Our target is a cytoplasmic protein, or possibly one domain of it, with this sequence: MDINGIKVASVERFNKYAEWLARQMVAGVPLASHACPHCGSALHAIANGDKGDQWDSTCACPVCDKMFHRSIIHGEGAPAINIIKLDRGW

The binder we start from is a nanobody: QVQLQESGGGLVQPGGSLRLSCAASGFTFSDYMMSWVRQAPGEGREWVSSISAILNATYYADSVKGRFTIARDNVKNTLYLLMDSLKSDDTAVYYCARADLTTAEISWGQGTQVTVSS

Predicted complex (target, then binder):
Amino acid sequence: MDINGIKVASVERFNKYAEWLARQMVAGVPLASHACPHCGSALHAIANGDKGDQWDSTCACPVCDKMFHRSIIHGEGAPAINIIKLDRGW
Amino acid sequence: QVQLQESGGGLVQPGGSLRLSCAASGFTFSDYMMSWVRQAPGEGREWVSSISAILNATYYADSVKGRFTIARDNVKNTLYLLMDSLKSDDTAVYYCARADLTTAEISWGQGTQVTVSS
């Protein structure tokens, strides 16, 4: 579905992500931002880990539904985010 | 130059009803998820309800579900909160909020006071 120039693979999944994100923002939860490696959409993840924490996730983009790997490495400042495009043909 | 202006608050007895309005300008209102957030004296801000930009999906905090209704009018650029069966616990300043999902920033209105007291 193409709404406001943004193509969204699943309206339901996007709306659930949007509601979840808005709630995190209202609560003041620390967030880290990155682009989807497939569609370029700005995405946000919770980033309230302790120094030294490394959080690895296999993620589906809420905009385009394509998969990527995300590693969040917590340090003294803003966390480092590493994105690996998953291009397995599946 | 995002501008959000709430109105419709006031003093009401328990069991009463109010309709809050939020006039929006300075942005394309229909492109954004909009939310109501409230803050009681001495407490943090509490999310109340959201309405999505895409297909107007509505979401409610458990504490207000079944009593409050969020709605939007994209022609008038206005967000609404219809509040029924009000309780003393609903006493708070109610804020209209625009969540920018690209930047993770919130724009806030000035708030409107709702007081539920006998």
């Amino acid at each position: 579905m193409d709404i406001n120039g943004i193509k969204v693979a699943s309206v339901e999944r996007f709306n659930k992500y949007a509601e979840w994100l808005a709630r995190q923002m209202v609560a003041g939860v620390p967030l880290a931002s990155h682009a989807c490696p497939h569609c370029g959409s700005a995405l946000h993840a919770i980033a309230n880990g302790d120094k030294g924490d490394q959080w690895d996730s296999t993620c589906a983009c809420p905009v385009c539904d394509k998969m990527f790997h995300r590693s969040i490495i917590h340090g003294e400042g803003a966390p480092a985010i590493n994105i690996i495009k998953l291009d397995r043909g599946w | 130059q995002v501008q959000l202006q709430e109105s419709g608050g006031g003093l009401v007895q328990p069991g009463g009803s109010l309709r809050l309005s939020c006039a929006a300008s300075g942005f394309t209102f229909s492109d954004y998820m909009m939310s109501w957030v409230r803050q009681a004296p001495g407490e943090g801000r509490e999310w109340v309800s959201s309405i999505s930009a895409i297909l107007n999906a509505t979401y409610y905090a458990d504490s207000v579900k079944g009593r409050f209704t969020i709605a939007r009018d994209n022609v008038k650029n206005t967000l609404y909160l219809l509040m029924d069966s009000l309780k003393s616990d609903d006493t708070a300043v109610y804020y209209c909020a625009r969540a920018d999902l690209t930047t993770a920033e919130i724009s806030w209105g000035q708030g409107t006071q709702v007081t539920v007291s006998s």

The site is mostly helical. Along it, the target offers hydrophobic side chains such as Val11, Phe14, Ala18, Leu21, Ala22, Met25 and Val26, interspersed with polar Asn15, Glu19 and Arg23. The nanobody's CDR2 loop gathers around the target's Asn15, while CDR3 covers the Met25 end and hydrogen-bonds through the backbone to the target's His44, on a strand. Residues are numbered sequentially along each chain, with no antibody scheme.

Nothing here is measured; all structures and outcomes are predictions. We compare each variant with the best design so far, which we call the baseline.

## Variant 1: Glu105Val

We begin in the binder's CDR3. With Glu105Val, predicted binding holds steady. Glutamate only grazes the target's Met25, and valine does the same, although the binder's Ile54 picks up a contact with the target's Met1. The charge seems to matter little here, and we keep the starting design.

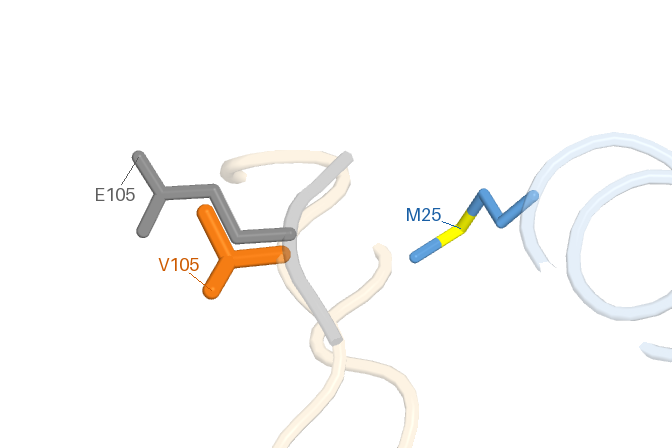
Glu105Val beside the target's Met25, with the old side chain in gray, the new one in orange and the target in blue. Here and below, any dashes link polar atoms that lie close in one sampled model; a bond that most other predictions lack is treated as absent in the text.

## Variant 2: Met33Val and Tyr59Asn

The sequence containing Met33Val in CDR1 and Tyr59Asn in CDR2 is predicted to bind far more loosely. In the baseline, the methionine rests on the target's Ala18 and Glu19, and the tyrosine on its Asn15 and Glu19. Shrinking both may remove too much support from the helix. But the variant cannot be placed reliably, and this pair alone cannot tell us which mutation is responsible.

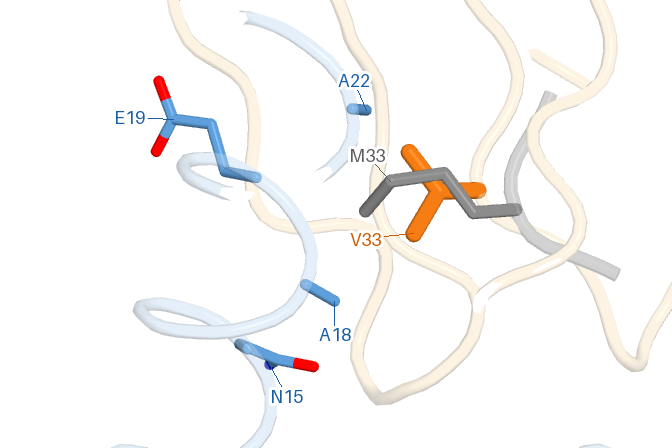
Met33Val, with the target's Asn15, Ala18, Glu19 and Ala22.

## Variant 3: Asp31Ser

Relative to the baseline, Asp31Ser in CDR1 is expected to bind about the same. Aspartate lies against the target's Asn4, which serine scarcely reaches, and the binder's Trp47 gains a contact with the target's Glu19. The aspartate looks dispensable, but replacing it brings no clear benefit, so it stays.

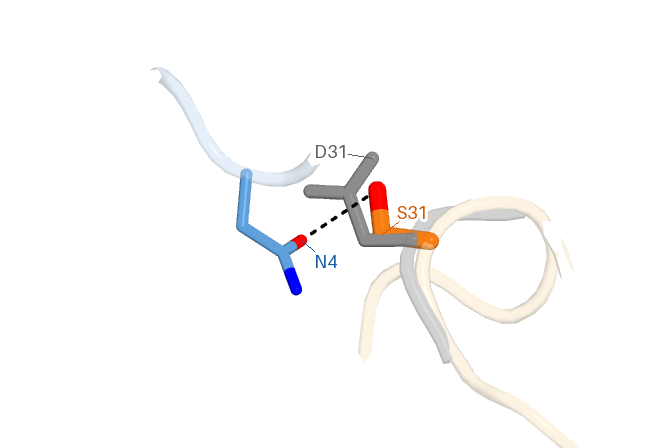
Asp31Ser next to the target's Asn4.

## Variant 4: Ser52Thr

Predicted affinity after Ser52Thr, in CDR2, stands above that of the baseline. Both side chains sit against the target's Asn15 and hydrogen-bond to it, and now the binder's Ala57 meets that asparagine too. Threonine keeps the hydroxyl and adds a methyl group, which may steady the loop around its polar partner. We carry Ser52Thr forward.

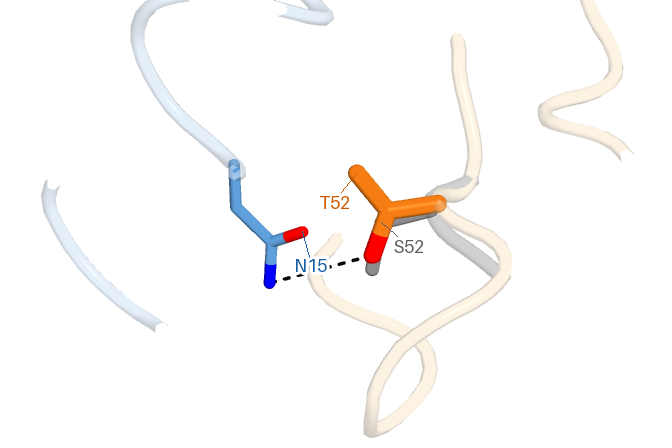
Ser52Thr next to the target's Asn15.

## Variant 5: Thr103Phe and Ile106Thr

With Thr103Phe and Ile106Thr, both in CDR3, affinity is estimated to be far lower than the baseline's. Before the change, the binder's Thr103 just brushes the target's His44, while its Ile106 covers the target's Met25 and Val26. Afterwards, no trustworthy complex emerges. A smaller, polar threonine would plausibly suit that hydrophobic patch poorly, though the bulky phenylalanine could also contribute. We keep neither.

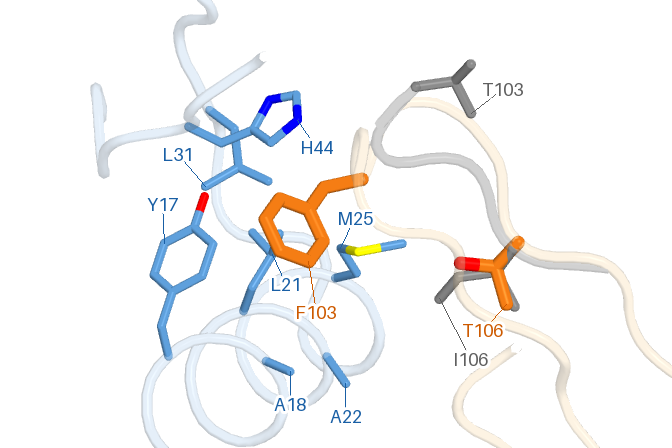
Thr103Phe and Ile106Thr laid onto the earlier design's pose, with target residues including Leu21, Met25 and His44.

## Variant 6: Ser30Asn

Ser30Asn, in CDR1, appears to leave predicted binding about where it was. Serine has no consistent partner on the target, and asparagine only skims the target's Asn4. This fits a position at the rim of the interface, and the baseline is unchanged.

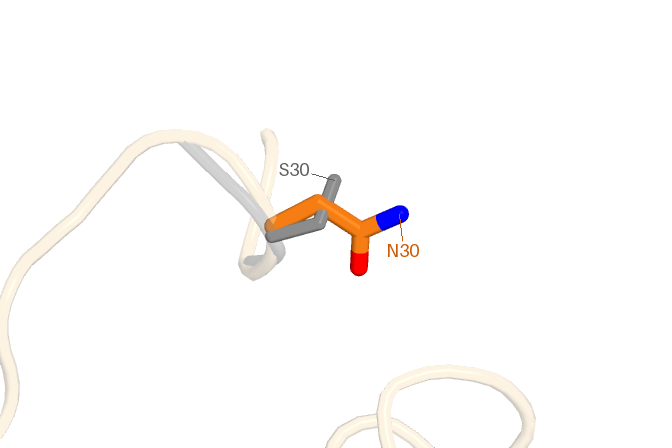
Ser30Asn, with no target residue near enough to draw.

## Variant 7: Thr103Lys

With Thr103Lys in CDR3, computed binding holds steady. Lysine, like threonine, makes only glancing contact with the target's His44. The binder's Tyr59 and Ala99 lose touch with the target's Asn15 and Met25, respectively, at no evident cost. So this position can accept a long, charged side chain, although we stay with threonine.

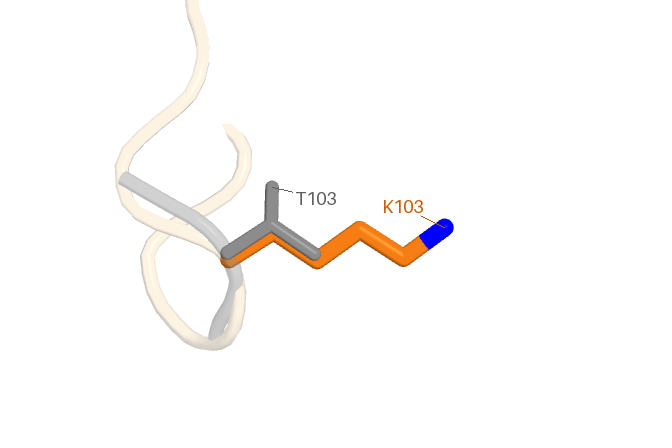
Thr103Lys, with no target residue within drawing range.

## Variant 8: Met33Asp and Leu101Phe

The sequence containing Met33Asp in CDR1 and Leu101Phe in CDR3 is predicted to bind much more loosely. In the baseline, the methionine meets the target's Ala18 and Glu19, while the leucine meets its Ala18 and Leu21 and makes a backbone hydrogen bond to its His44.

The variant docks differently. Aspartate forms a salt bridge with the target's Arg13, and phenylalanine lies among target residues including Tyr17, Leu43, His44 and Arg70. Perhaps an acid is unwelcome beside the target's Glu19, or the ring is too large for the original site. Notice that attractive new contacts need not make a better design. We drop both mutations.

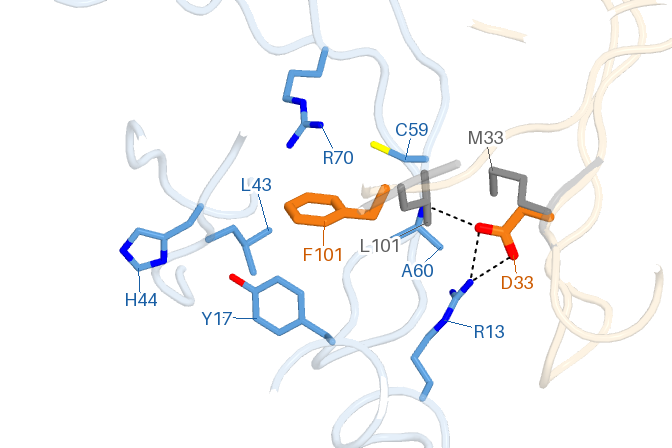
Leu101Phe and Met33Asp, with the old binder laid onto the new pose and target residues including Arg13, Tyr17, His44 and Arg70.

## Variant 9: Met33Phe

Relative to the baseline, Met33Phe in CDR1 is expected to bind far worse. The ring keeps methionine's contacts with the target's Ala18 and Glu19 and adds its Ala22. But look at what happens elsewhere. The target's Asn15 loses both its hydrogen bond to the binder's Thr52 and its contact with the binder's Ala57, and the binder's Trp47 comes away from the target's Val26. A rigid ring may wedge the surfaces apart, so we set it aside.

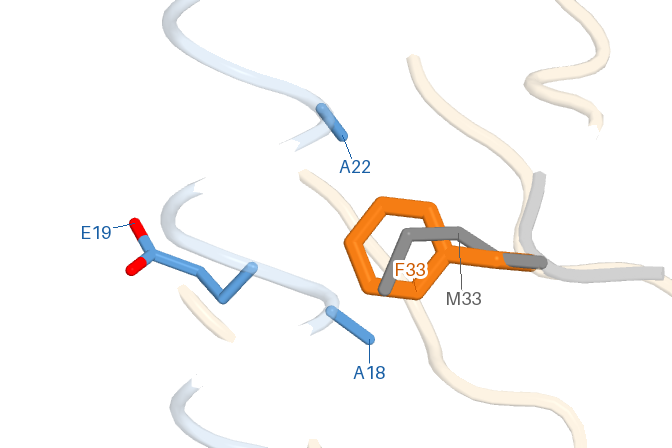
Met33Phe, with the target's Ala18, Glu19 and Ala22.

## Variant 10: Asp100Tyr

Modelled affinity after Asp100Tyr, in CDR3, stands far below that of the baseline. The aspartate hardly meets the target, brushing only its Met25, and the tyrosine variant has no dependable placement. The contacts do not explain so large a loss. Aspartate might help shape the loop, and we retain it.

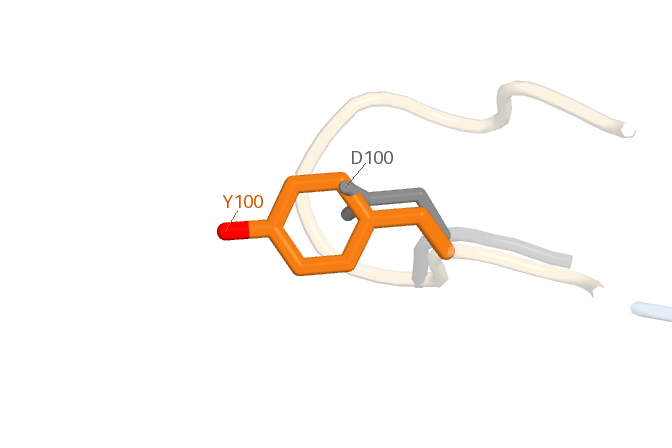
Asp100Tyr, with no target residue close enough to show.

## Variant 11: Tyr59Thr

The Tyr59Thr variant's affinity is estimated to be lower than the baseline's. At this CDR2 position, tyrosine spans the target's Asn15 and Glu19, whereas threonine reaches only the glutamate. The binder's Ala57 also leaves the target's Asn15, and its Ile54 leaves the target's Phe14. New contacts, such as the binder's Leu101 against that phenylalanine, apparently do not compensate. The ring's reach seems useful, and tyrosine stays.

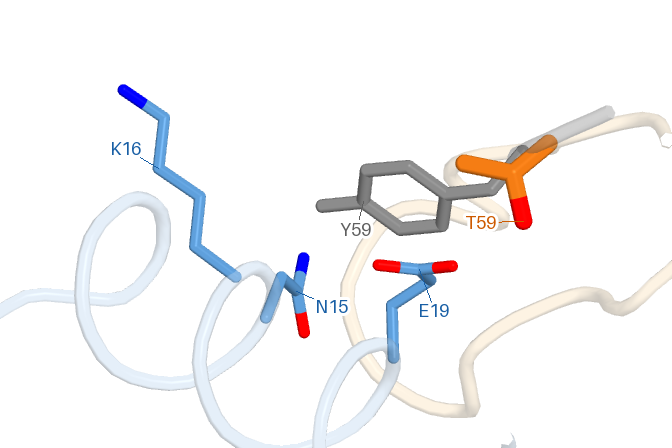
Tyr59Thr, with the target's Asn15, Lys16 and Glu19.

## Variant 12: Met33Val and Leu101Val

Together, Met33Val in CDR1 and Leu101Val in CDR3 appear to improve predicted binding. Where methionine rested on the target's Ala18 and Glu19, the binder's Val33 only skims the target's Ala18 and Ala22. The binder's Val101 preserves leucine's contacts with the target's Ala18 and Leu21, along with the backbone hydrogen bond to its His44. Meanwhile, the binder's Ala99 and Trp108 gain contact with the target's Ala22 and Val26, respectively.

Smaller side chains may let the nanobody settle more comfortably against the helix. Since valine is acceptable at position 33 here, suspicion for the loss in variant 2 shifts toward Tyr59Asn. We carry both valines forward.

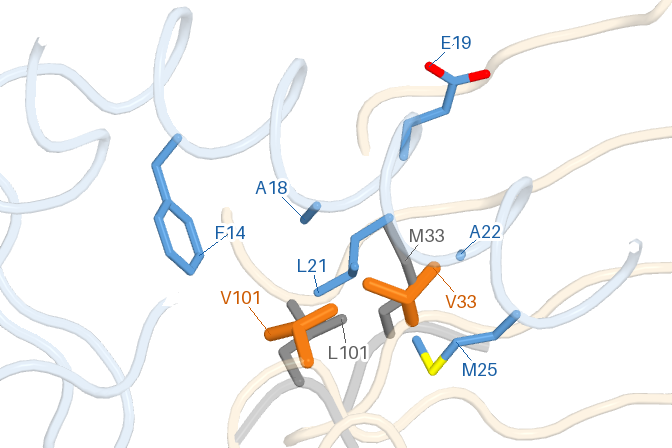
Leu101Val and Met33Val, with target residues including Ala18, Glu19, Leu21 and Ala22.

## Variant 13: Val101Leu

With Val101Leu, which restores the original CDR3 residue, predicted binding weakens. Either side chain meets the target's Ala18 and Leu21, and the backbone bond to its His44 persists, so the contacts do not account for the difference. Still, this isolates the position: alongside the binder's Val33, valine is preferred to leucine, possibly for its compact shape. We keep valine.

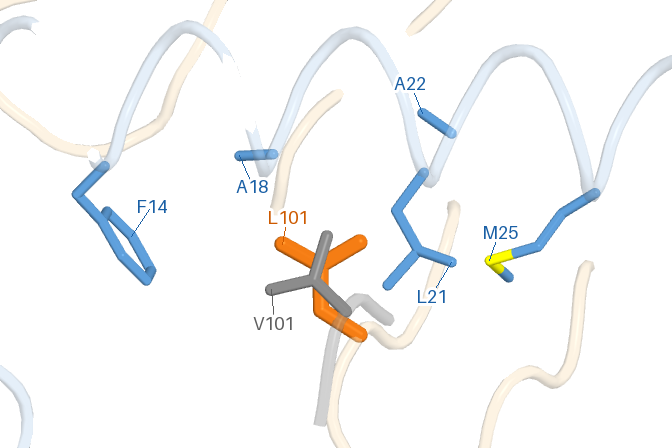
Val101Leu, with the target's Phe14, Ala18, Leu21, Ala22 and Met25.

## Variant 14: Thr102Asn and Thr103Leu

The sequence containing Thr102Asn and Thr103Leu, neighbours in CDR3, is predicted to bind more loosely. The binder's residue 102 still makes its backbone hydrogen bond to the target's His44, and residue 103 still only grazes that histidine. These contacts offer no explanation, and we cannot separate the mutations. Threonine's liking for an extended backbone might matter here. Both threonines stay.

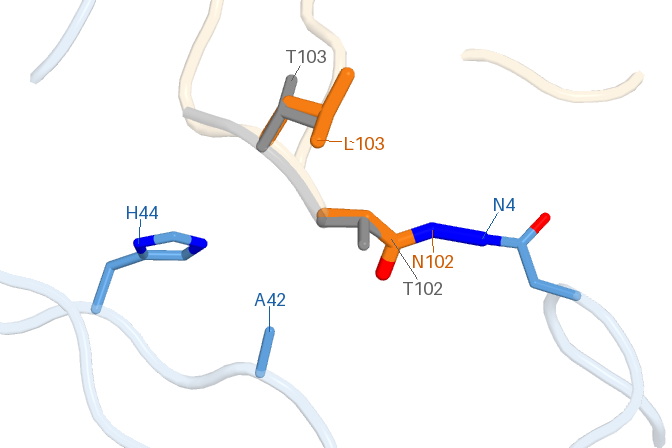
Thr102Asn and Thr103Leu, with the target's Asn4, Ala42 and His44.

## Variant 15: Ala99Ile

Relative to the baseline, Ala99Ile in CDR3 is expected to bind better. Both residues lie against the target's Ala22 and Met25, but isoleucine offers more hydrophobic surface and probably fills the space more completely. The gain comes even though the binder's Trp108 loses contact with the target's Val26. We carry Ala99Ile forward.

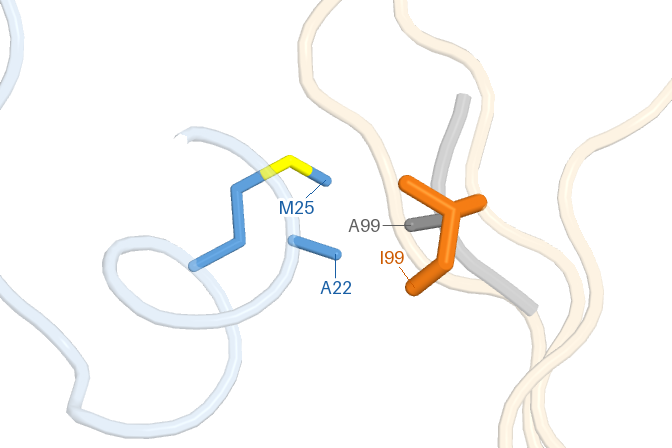
Ala99Ile beside the target's Ala22 and Met25.

## Variant 16: Tyr59Phe

Predicted affinity after Tyr59Phe, in CDR2, stands about level with that of the baseline. Tyrosine at this stage rests on the target's Glu19, and phenylalanine reaches its Asn15 as well. Taken with the threonine result, this suggests that the ring matters more than its hydroxyl. The baseline keeps tyrosine.

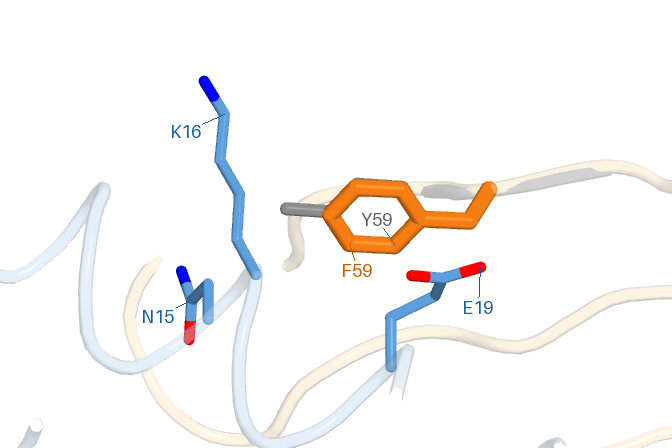
Tyr59Phe, with the target's Asn15, Lys16 and Glu19.

## What this target wants

The best design overall carries Met33Val, Ser52Thr, Ala99Ile and Leu101Val. It is predicted to bind far better than the starting nanobody, with moderate confidence in the modelled interface. Here is its sequence: QVQLQESGGGLVQPGGSLRLSCAASGFTFSDYVMSWVRQAPGEGREWVSSITAILNATYYADSVKGRFTIARDNVKNTLYLLMDSLKSDDTAVYYCARIDVTTAEISWGQGTQVTVSS

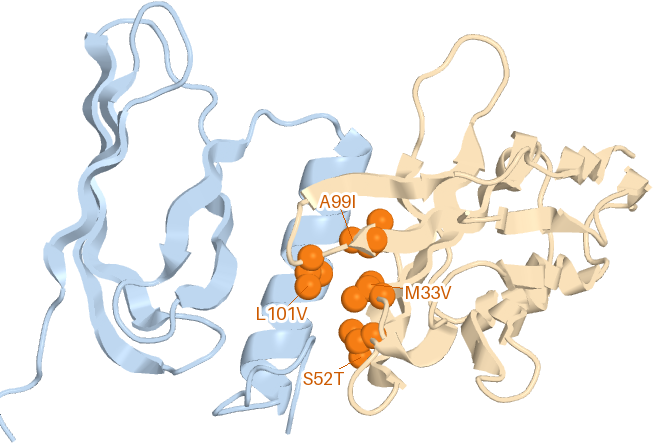
The whole final complex, with the target in pale blue, the binder in pale orange and the side chains that differ from the start as orange spheres.

In the binder's CDR2, the predictions favor threonine at 52 to hydrogen-bond with the target's Asn15, and an aromatic ring at 59 against its Glu19. The binder's Ile54 and Leu55 cover the area around the target's Val11, and its framework Val37 and Trp47 meet the target's Val26, although these positions are untested.

In CDR3, they favor hydrophobic side chains sized to each spot: isoleucine at 99 over the target's Ala22 and Met25, and compact valine at 101 over its Ala18 and Leu21, accompanied by valine at 33 in CDR1. The best design also retains its Ile106 and the backbone bonds from positions 101 and 102 to the target's His44.

The predictions argue against phenylalanine at binder position 33, tyrosine at 100 and a small polar residue at 59. Aspartate at 33, phenylalanine at 101, asparagine at 102, large hydrophobic residues at 103 and threonine at 106 are suspect too, but only on the evidence of paired mutations. The single changes tried at 30, 31, 103 and 105 make little difference, so the predictions favor refining the fit where the binder lies against the helix.